# Mutating an antibody Fv against transport and Golgi organization protein 1 homolog

Target, from *Polyodon spathula*: LLKEARSWEEQYRELSEQMKTLQKSQKDSEDTIACKDNEIKVLSDCITELRQLETEAKCETVELQKGDAKSNEETQGKKNDAMKNKIKQMTDVSRIKTTLTIVEGERDRYKAKLLAEENSRHQLEGSLYICSC

Starting heavy and light chains, each numbered sequentially: VH: EVQLQESGPSLVKPSQTLSLTCSVTGDLFILNGLSWIRKFPGNKLEYMGYIGLAGRSGYHPSLKSRISITRDTSKNQHYLQLSSVTTEDTATYYCANKQLVYWGEGTLVTVSA VL: DIVLTQSPATLSVTPGDSVSLSCRASQSIRPFLHWYQQKSHESPRLLIKYKDQLMSGIPSRFSGSGSGTDFTLSINSVETEDFGMYFCQQSSGSPPTFGGGTKLEIK

Here is the predicted structure of the unmutated complex.
């Protein structure tokens, strides 16, 4: 009887240590998800800002084409600059979208890990309850 | 590779406007906007404000009445103006990207009669 | 503003010692705490982002831990190039704020 009681105490201690380790892992996963969500927001805001700048450049180009019947060096220079800015912005948006897809995939992996950890915690809670009775 | 470098006068008289330029070279994609930070004597760091990729600025509330952050995208330059300076504005001024990963070398500005 | 309190203000050590630098926030900043090193006549260098993510090119003797309001930067076996100022910075609230710094100096 005393040897059986000491064996249950050791099992309870082992399960309690596993619970502590799992709780730490859950917290770390939550923090990682928060970091990835912040990175996603930053990248999404960048895309939004670049698209707004692209829209403004397109409006300036249309105004130059509509407003003037003149073809002088200054007007042609402004059209060329607007086109160069548009091409640069489209390239930047494409690079940012690629990075965003990678970060979203990483965040989703940690979300799946957190769900698995929650299921494991529920199983350990059941085992600890049995050992405490 | 990204490089930032601050430039401007090292001595400014009280009540004048402090004007600094940040010159940016390299791949601008990774900057995602630009910030100004200053370090006071005694190692106290203060975030001053930013300008985003679309040209919208945001400022520290304590500086909002005297600060302007602007840019010239054709020159890859960003500008800090701080009006009505006092000796309390003496500091080393840095430009950095918005995430505060890439920093310039810093420039000491002394405000003295 | 979120206040970051760093301690100790100065830490005098011999190369080879292991040290821990503390940063405490006035409210929870979750993992949005970053660590910088600044040597004399240099600009700040980001060592660790988001409490524990070591930046590329930073030696593995640097590590970060903590969450919420209490954060620690650890240097295992300090080297001579590690002496200088260390700052924490939060990105949870607006504006971003910095701690007052810890000076790591040779004993």
């Amino acid at each position: 009887l005393l040897k059986e009681a000491r064996s249950w105490e050791e099992q309870y201690r082992e399960l309690s240590e596993q619970m502590k380790t799992l709780q730490k892992s859950q917290k770390d996963s939550e923090d990682t998800i928060a970091c990835k969500d912040n990175e996603i927001k930053v990248l999404s805001d960048c895309i939004t800002e670049l698209r707004q700048l692209e829209t403004e450049a397109k409006c300036e180009t249309v105004e130059l084409q509509k407003g003037d019947a003149k073809s002088n060096e200054e007007t042609q220079g402004k059209k060329n600059d607007a086109m160069k800015n548009k091409i640069k912005q489209m390239t930047d948006v494409s690079r940012i979208k690629t990075t965003l897809t990678i970060v979203e995939g990483e965040r989703d992996r940690y979300k799946a890990k957190l769900l698995a950890e929650e299921n494991s915690r529920h199983q350990l809670e059941g085992s600890l309850y049995i050992c405490s009775c | 590779e990204v490089q930032l470098q601050e430039s401007g006068p090292s001595l400014v008289k009280p009540s004048q406007t402090l004007s600094l330029t940040c010159s940016v070279t390299g791949d601008l994609f990774i900057l995602n906007g630009l910030s100004w930070i200053r370090k006071f004597p005694g190692n106290k760091l203060e975030y001053m404000g930013y300008i985003g990729l679309a040209g919208r600025s945001g400022y520290h509330p304590s500086l909002k009445s005297r600060i302007s952050i602007t840019r010239d995208t054709s020159k890859n330059q960003h500008y800090l103006q701080l009006s009505s300076v006092t000796t309390e504005d003496t500091a080393t001024y840095y430009c950095a990207n918005k995430q505060l990963v890439y920093w310039g070398e810093g420039t000491l500005v002394t405000v003295s009669a | 503003d979120i206040v970051l309190t760093q301690s100790p203000a100065t830490l005098s050590v011999t190369p080879g010692d292991s040290v821990s630098l503390s940063c405490r926030a006035s409210q929870s900043i979750r993992p949005f705490l970053h660590w910088y090193q600044q040597k004399s006549h240099e600009s700040p260098r980001l060592l660790i982002k988001y409490k524990d993510q070591l930046m590329s090119g930073i030696p593995s003797r640097f590590s970060g831990s903590g969450s919420g309001t209490d954060f620690t930067l650890s240097i295992n076996s300090v080297e001579t190039e590690d002496f200088g100022m260390y700052f924490c910075q939060q990105s949870s609230g607006s504006p971003p704020t910095f701690g007052g710094g810890t000076k790591l100096e040779i004993k």

All structures and changes in binding described here were predicted, not measured.

## Trial 1: heavy L53P/light F32M

Heavy L53, in CDR-H2, rested against target C46, E49 and L50, and its backbone hydrogen-bonded to E49. Light F32, in CDR-L1, touched target A34 and N38.

The double mutant was a poorer predicted binder, so the starting design remained the parent. Heavy P53 lost target E49, and light M32 lost target A34. Proline cannot donate a backbone hydrogen bond and methionine lacks a flat ring, so either change could have been responsible.

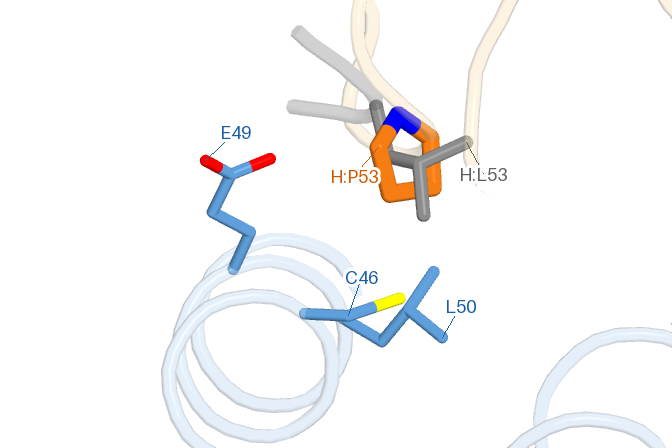
Heavy L53P beside target C46, E49 and L50, with the old side chain gray, the new one orange and target residues blue. These views use one predicted model apiece and draw its polar contacts as dashes; the description keeps to bonds found in a majority of the models.

## Trial 2: light Y50N

Light Y50, in CDR-L2, lay against target C35 and hydrogen-bonded to target N38.

The mutation was predicted to stabilize the complex and was carried forward. Light N50 kept the C35 contact without the hydrogen bond. Light F32 now reached target C35 too, and heavy D27 formed a salt bridge with target K88. The smaller side chain may have let neighboring residues settle closer to the helix.

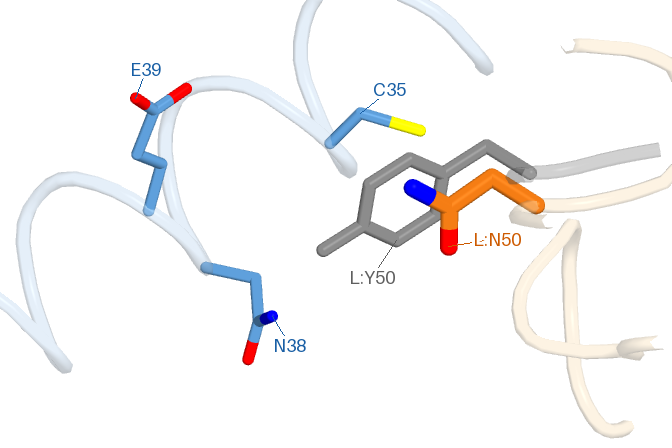
Light Y50N near target C35, N38 and E39.

## Trial 3: heavy I30M/G52Y

Heavy I30, in CDR-H1, had no lasting target contact, while heavy G52, in CDR-H2, only grazed target E49.

This variant was a better predicted binder and became the parent. Heavy M30 reached target L43, heavy Y52 lay against target E49, and heavy framework residue R71 gained a salt bridge with target E56. Heavy L53 loosened its hold on target E49 and L50. The new side chains probably covered unused surface, although their contributions could not be separated.

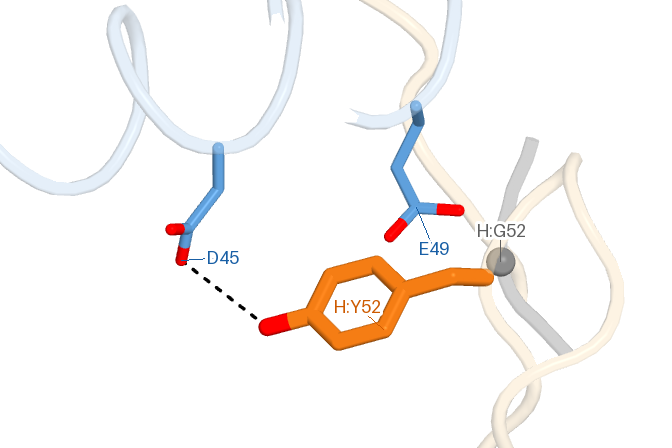
Heavy G52Y beside target D45 and E49.

## Trial 4: heavy L53F/light Q53P

Heavy L53 now only brushed target E49 and L53. Light Q53, in CDR-L2, made marginal contact with target C35.

Together the mutations were predicted to destabilize the complex, and neither was kept. Heavy F53 made no closer contact than leucine had, and light P53 lost the target. Heavy D27 paired with target R95, and light R30 reached target K27 and D31, so the contacts did not readily explain the decline.

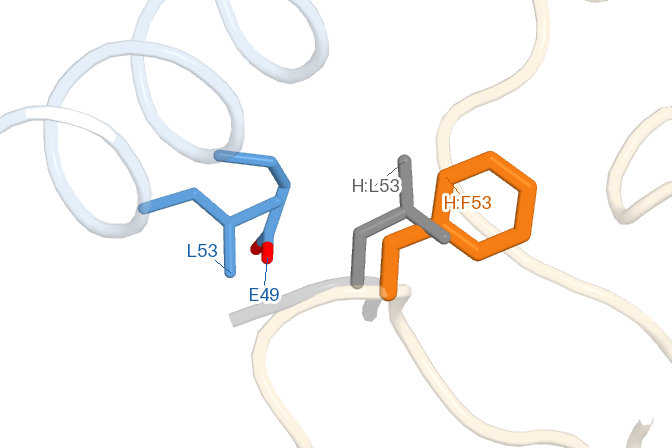
Heavy L53F near target E49 and L53.

## Trial 5: heavy A54Y/R56N

In CDR-H2, heavy A54 nestled against target E49, Q52 and L53, with a backbone hydrogen bond to E49. Heavy R56 formed a salt bridge with the same glutamate.

The result was a much poorer predicted binder and was discarded. Heavy Y54 touched target E49, L50 and L53 but lacked the backbone bond, and heavy N56 offered a hydrogen bond in place of the salt bridge. Heavy M30 and N32 also lost target L43 and C46, respectively. The bulky ring may have displaced the loops, and losing the positive charge may have added to the cost.

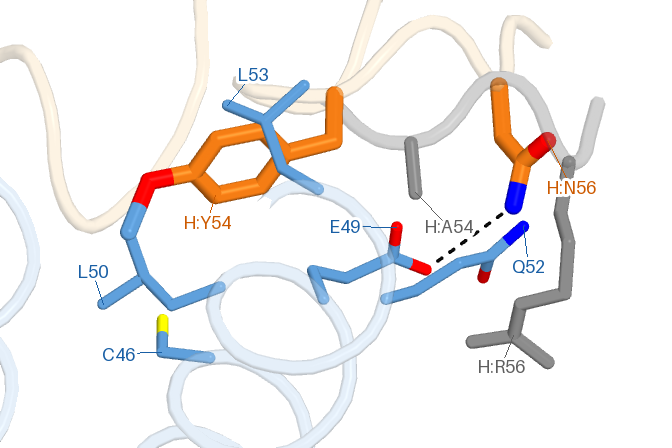
Heavy A54Y/R56N with target C46, E49, L50, Q52 and L53.

## Trial 6: heavy R56H/light P31Y

Heavy R56 paired with target E49, and light P31, in CDR-L1, sat against target D31, A34 and C35.

These mutations were predicted to destabilize the complex greatly and were dropped. The variant could not be placed reliably on the target, leaving its contacts unknown. Plausibly, mostly uncharged histidine was a weak substitute for arginine, or the light loop needed proline's compact, rigid ring.

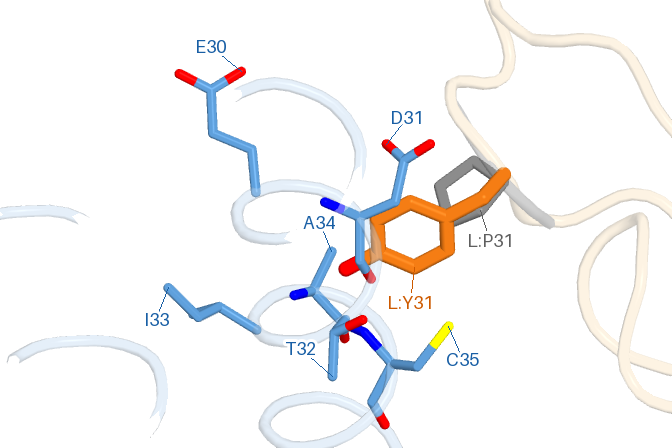
Light P31Y laid onto the parent's pose, near target D31, A34 and C35.

## Trial 7: heavy F29E/L53K

Heavy F29, in CDR-H1, leaned on target R95 and I96, while heavy L53 skimmed target E49 and L53.

The pair gave a poorer predicted binder, leaving the parent unchanged. Heavy E29 formed salt bridges with target K88 and R95 but lost I96 and pressed against the like-charged D92. Heavy K53 touched target L53 and made a backbone hydrogen bond to target E49, while heavy M30 and A54 lost their packing with target L43 and E49, respectively. Repulsion and lost packing may have outweighed the new bonds.

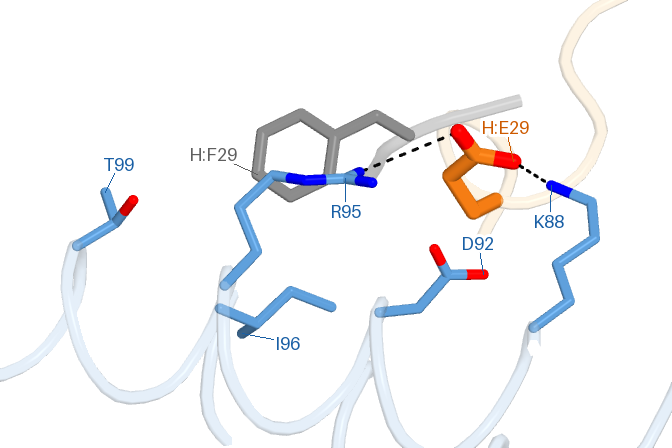
Heavy F29E among target K88, D92, R95, I96 and T99.

## Trial 8: light G93S

Light G93, in CDR-L3, had no persistent contact with the target.

The mutant was about as good a predicted binder as the parent, which was retained. Serine made no lasting contact either, which probably explained the tolerance.

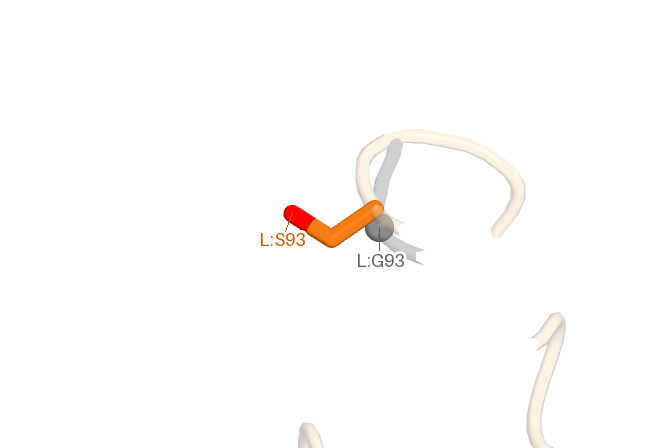
Light G93S, with no target residue close enough to draw.

## Trial 9: heavy N32S

Heavy N32, in CDR-H1, rested on target C46.

Predicted stability was essentially unchanged, and the mutation was not adopted. The shorter serine only grazed target C46, while heavy L53 moved against target L53. Asparagine's amide seemed dispensable here.

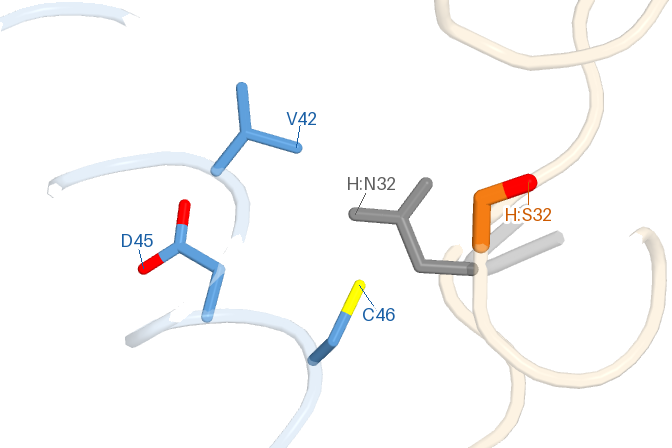
Heavy N32S near target V42, D45 and C46.

## Trial 10: heavy N32L/light D52N

Heavy N32 touched target C46, whereas light D52, in CDR-L2, had no steady partner on the target.

The combination was predicted neither to stabilize nor to destabilize the complex appreciably, so the parent stood. Heavy L32 touched target D45 as well as C46, and light N52 remained out of contact. Heavy A54 lost its packing against target E49, and light K51 lost a salt bridge to target D28 and packing against target D31. Gains and losses may have cancelled.

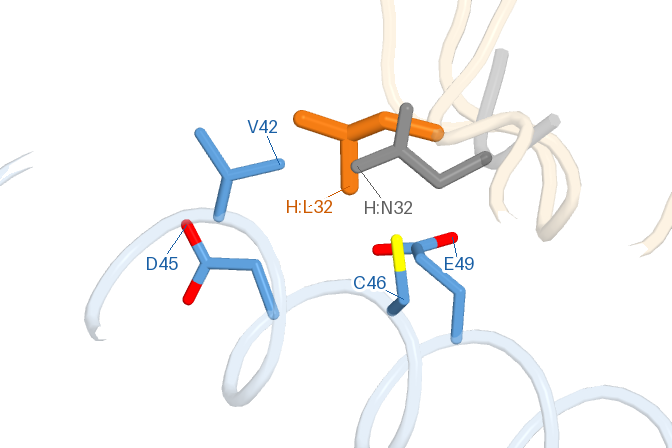
Heavy N32L near target V42, D45, C46 and E49.

## Trial 11: light R30I/N50D

Light R30, in CDR-L1, brushed target A34, and light N50 lay against target C35.

This variant was a far poorer predicted binder and was set aside. No dependable pose emerged. Both mutations made the light chain more negative, which may have been unfavorable near target D28 and D31.

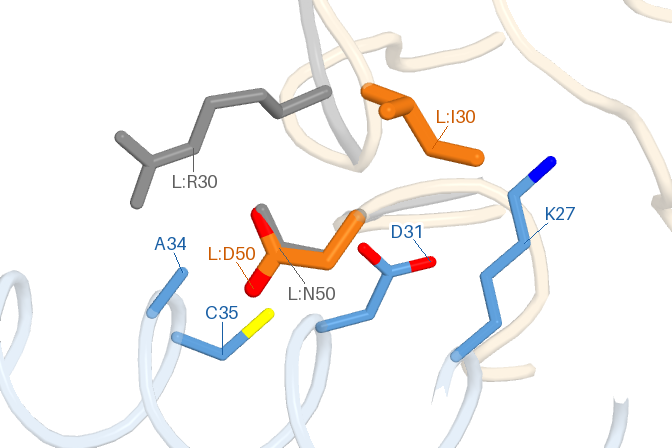
Light R30I/N50D laid onto the parent's pose, near target K27, D31, A34 and C35.

## Trial 12: heavy L34W/light S92Q

Neither heavy L34, in CDR-H1, nor light S92, in CDR-L3, made sustained contact with the target.

The mutations were predicted to stabilize the complex, and both entered the parent. The new side chains also stayed off the target. However, heavy N32 and Y52 gained contact with target D45, and heavy L53 took over from heavy A54 in packing against target E49. The benefit was probably indirect, perhaps through loop positioning, and could not be assigned to either mutation.

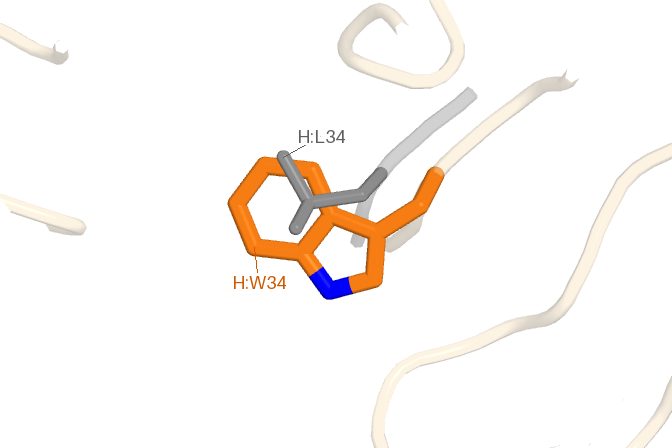
Heavy L34W, with no target residue near enough to show.

## Trial 13: heavy G55F/light P31S

Heavy G55, in CDR-H2, lightly touched target E49. Light P31 still sat against target D31, A34 and C35.

A large destabilization of the complex was predicted, and the parent was kept. The variant's placement was too uncertain to assign contacts. Phenylalanine may have strained a turn that needed glycine. Alternatively, since both large tyrosine and small serine accompanied steep declines at light position 31, proline's shape may have mattered.

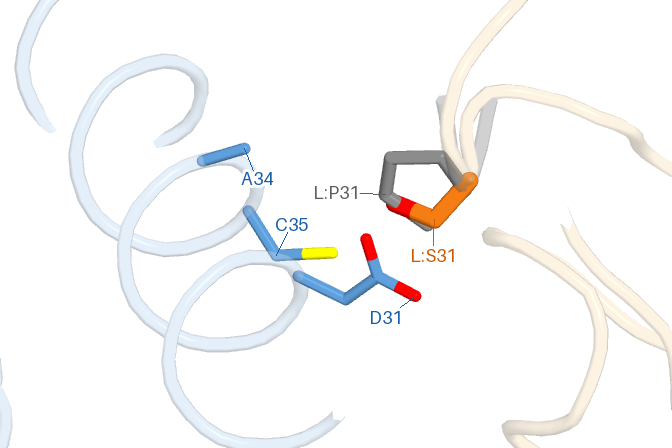
Light P31S laid onto the parent's pose, beside target D31, A34 and C35.

## Trial 14: heavy F29W/light F32S

Heavy F29 contacted target D92, R95 and I96, and light F32 covered target A34, C35 and N38.

The mutant was a poorer predicted binder and was not retained. Heavy W29 kept the same partners, but light S32 only grazed target N38. Heavy M30, heavy Y52 and light K51 lost packing against target L43, D45 and D31, respectively. New salt bridges, from heavy D27 to target R95 and from light R30 to target E30 and D31, did not compensate. As in trial 1, removing the light-chain ring was a plausible but unproven cause.

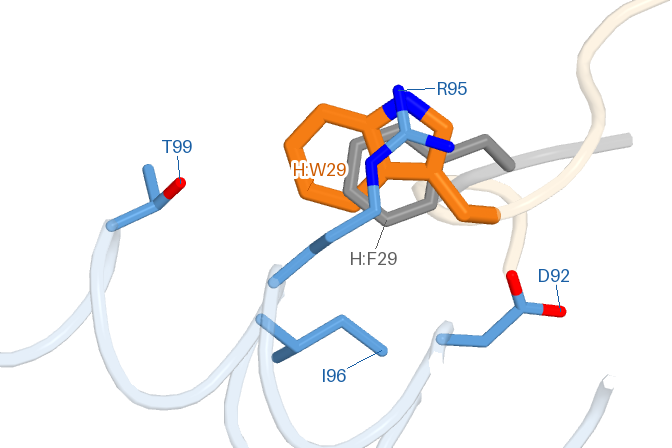
Heavy F29W beside target D92, R95, I96 and T99.

## The resulting design

The best design came from trial 12 and carried heavy I30M/L34W/G52Y and light Y50N/S92Q. It was a far better predicted binder than the starting Fv, with a confidently modelled interface.

Final sequences: VH: EVQLQESGPSLVKPSQTLSLTCSVTGDLFMLNGWSWIRKFPGNKLEYMGYIYLAGRSGYHPSLKSRISITRDTSKNQHYLQLSSVTTEDTATYYCANKQLVYWGEGTLVTVSA VL: DIVLTQSPATLSVTPGDSVSLSCRASQSIRPFLHWYQQKSHESPRLLIKNKDQLMSGIPSRFSGSGSGTDFTLSINSVETEDFGMYFCQQSQGSPPTFGGGTKLEIK

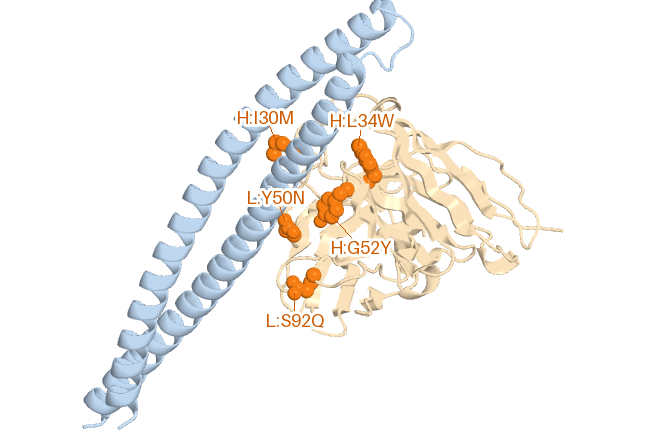
The final complex, with the target pale blue, the binder pale orange and side chains that differed from the start as orange spheres.

## What this target wants from a binder

The predictions favored close packing along the target's helices, with positive charges facing its acidic residues. On the light chain, this meant compact P31 and aromatic F32 over target A34 and C35, small neutral N50 beside target C35, and K51 paired with target D28 and D31.

On the heavy chain, they favored aromatic F29 against target R95 and I96, hydrophobic M30 against target L43, Y52 over target D45 and E49, and R71 opposite target E56. Heavy L53 and small A54 supplied backbone hydrogen bonds to target E49 and packed against target L53. Heavy position 32 was tolerant, and positions outside the interface were worth varying.

The predictions disfavored replacing light P31 or F32 and heavy L53 or R56, adding bulk at heavy 54 or 55, and placing negative charge near target D31 or D92. These warnings all came from paired mutations, so each remained tentative. Extra salt bridges did not rescue variants that lost packing.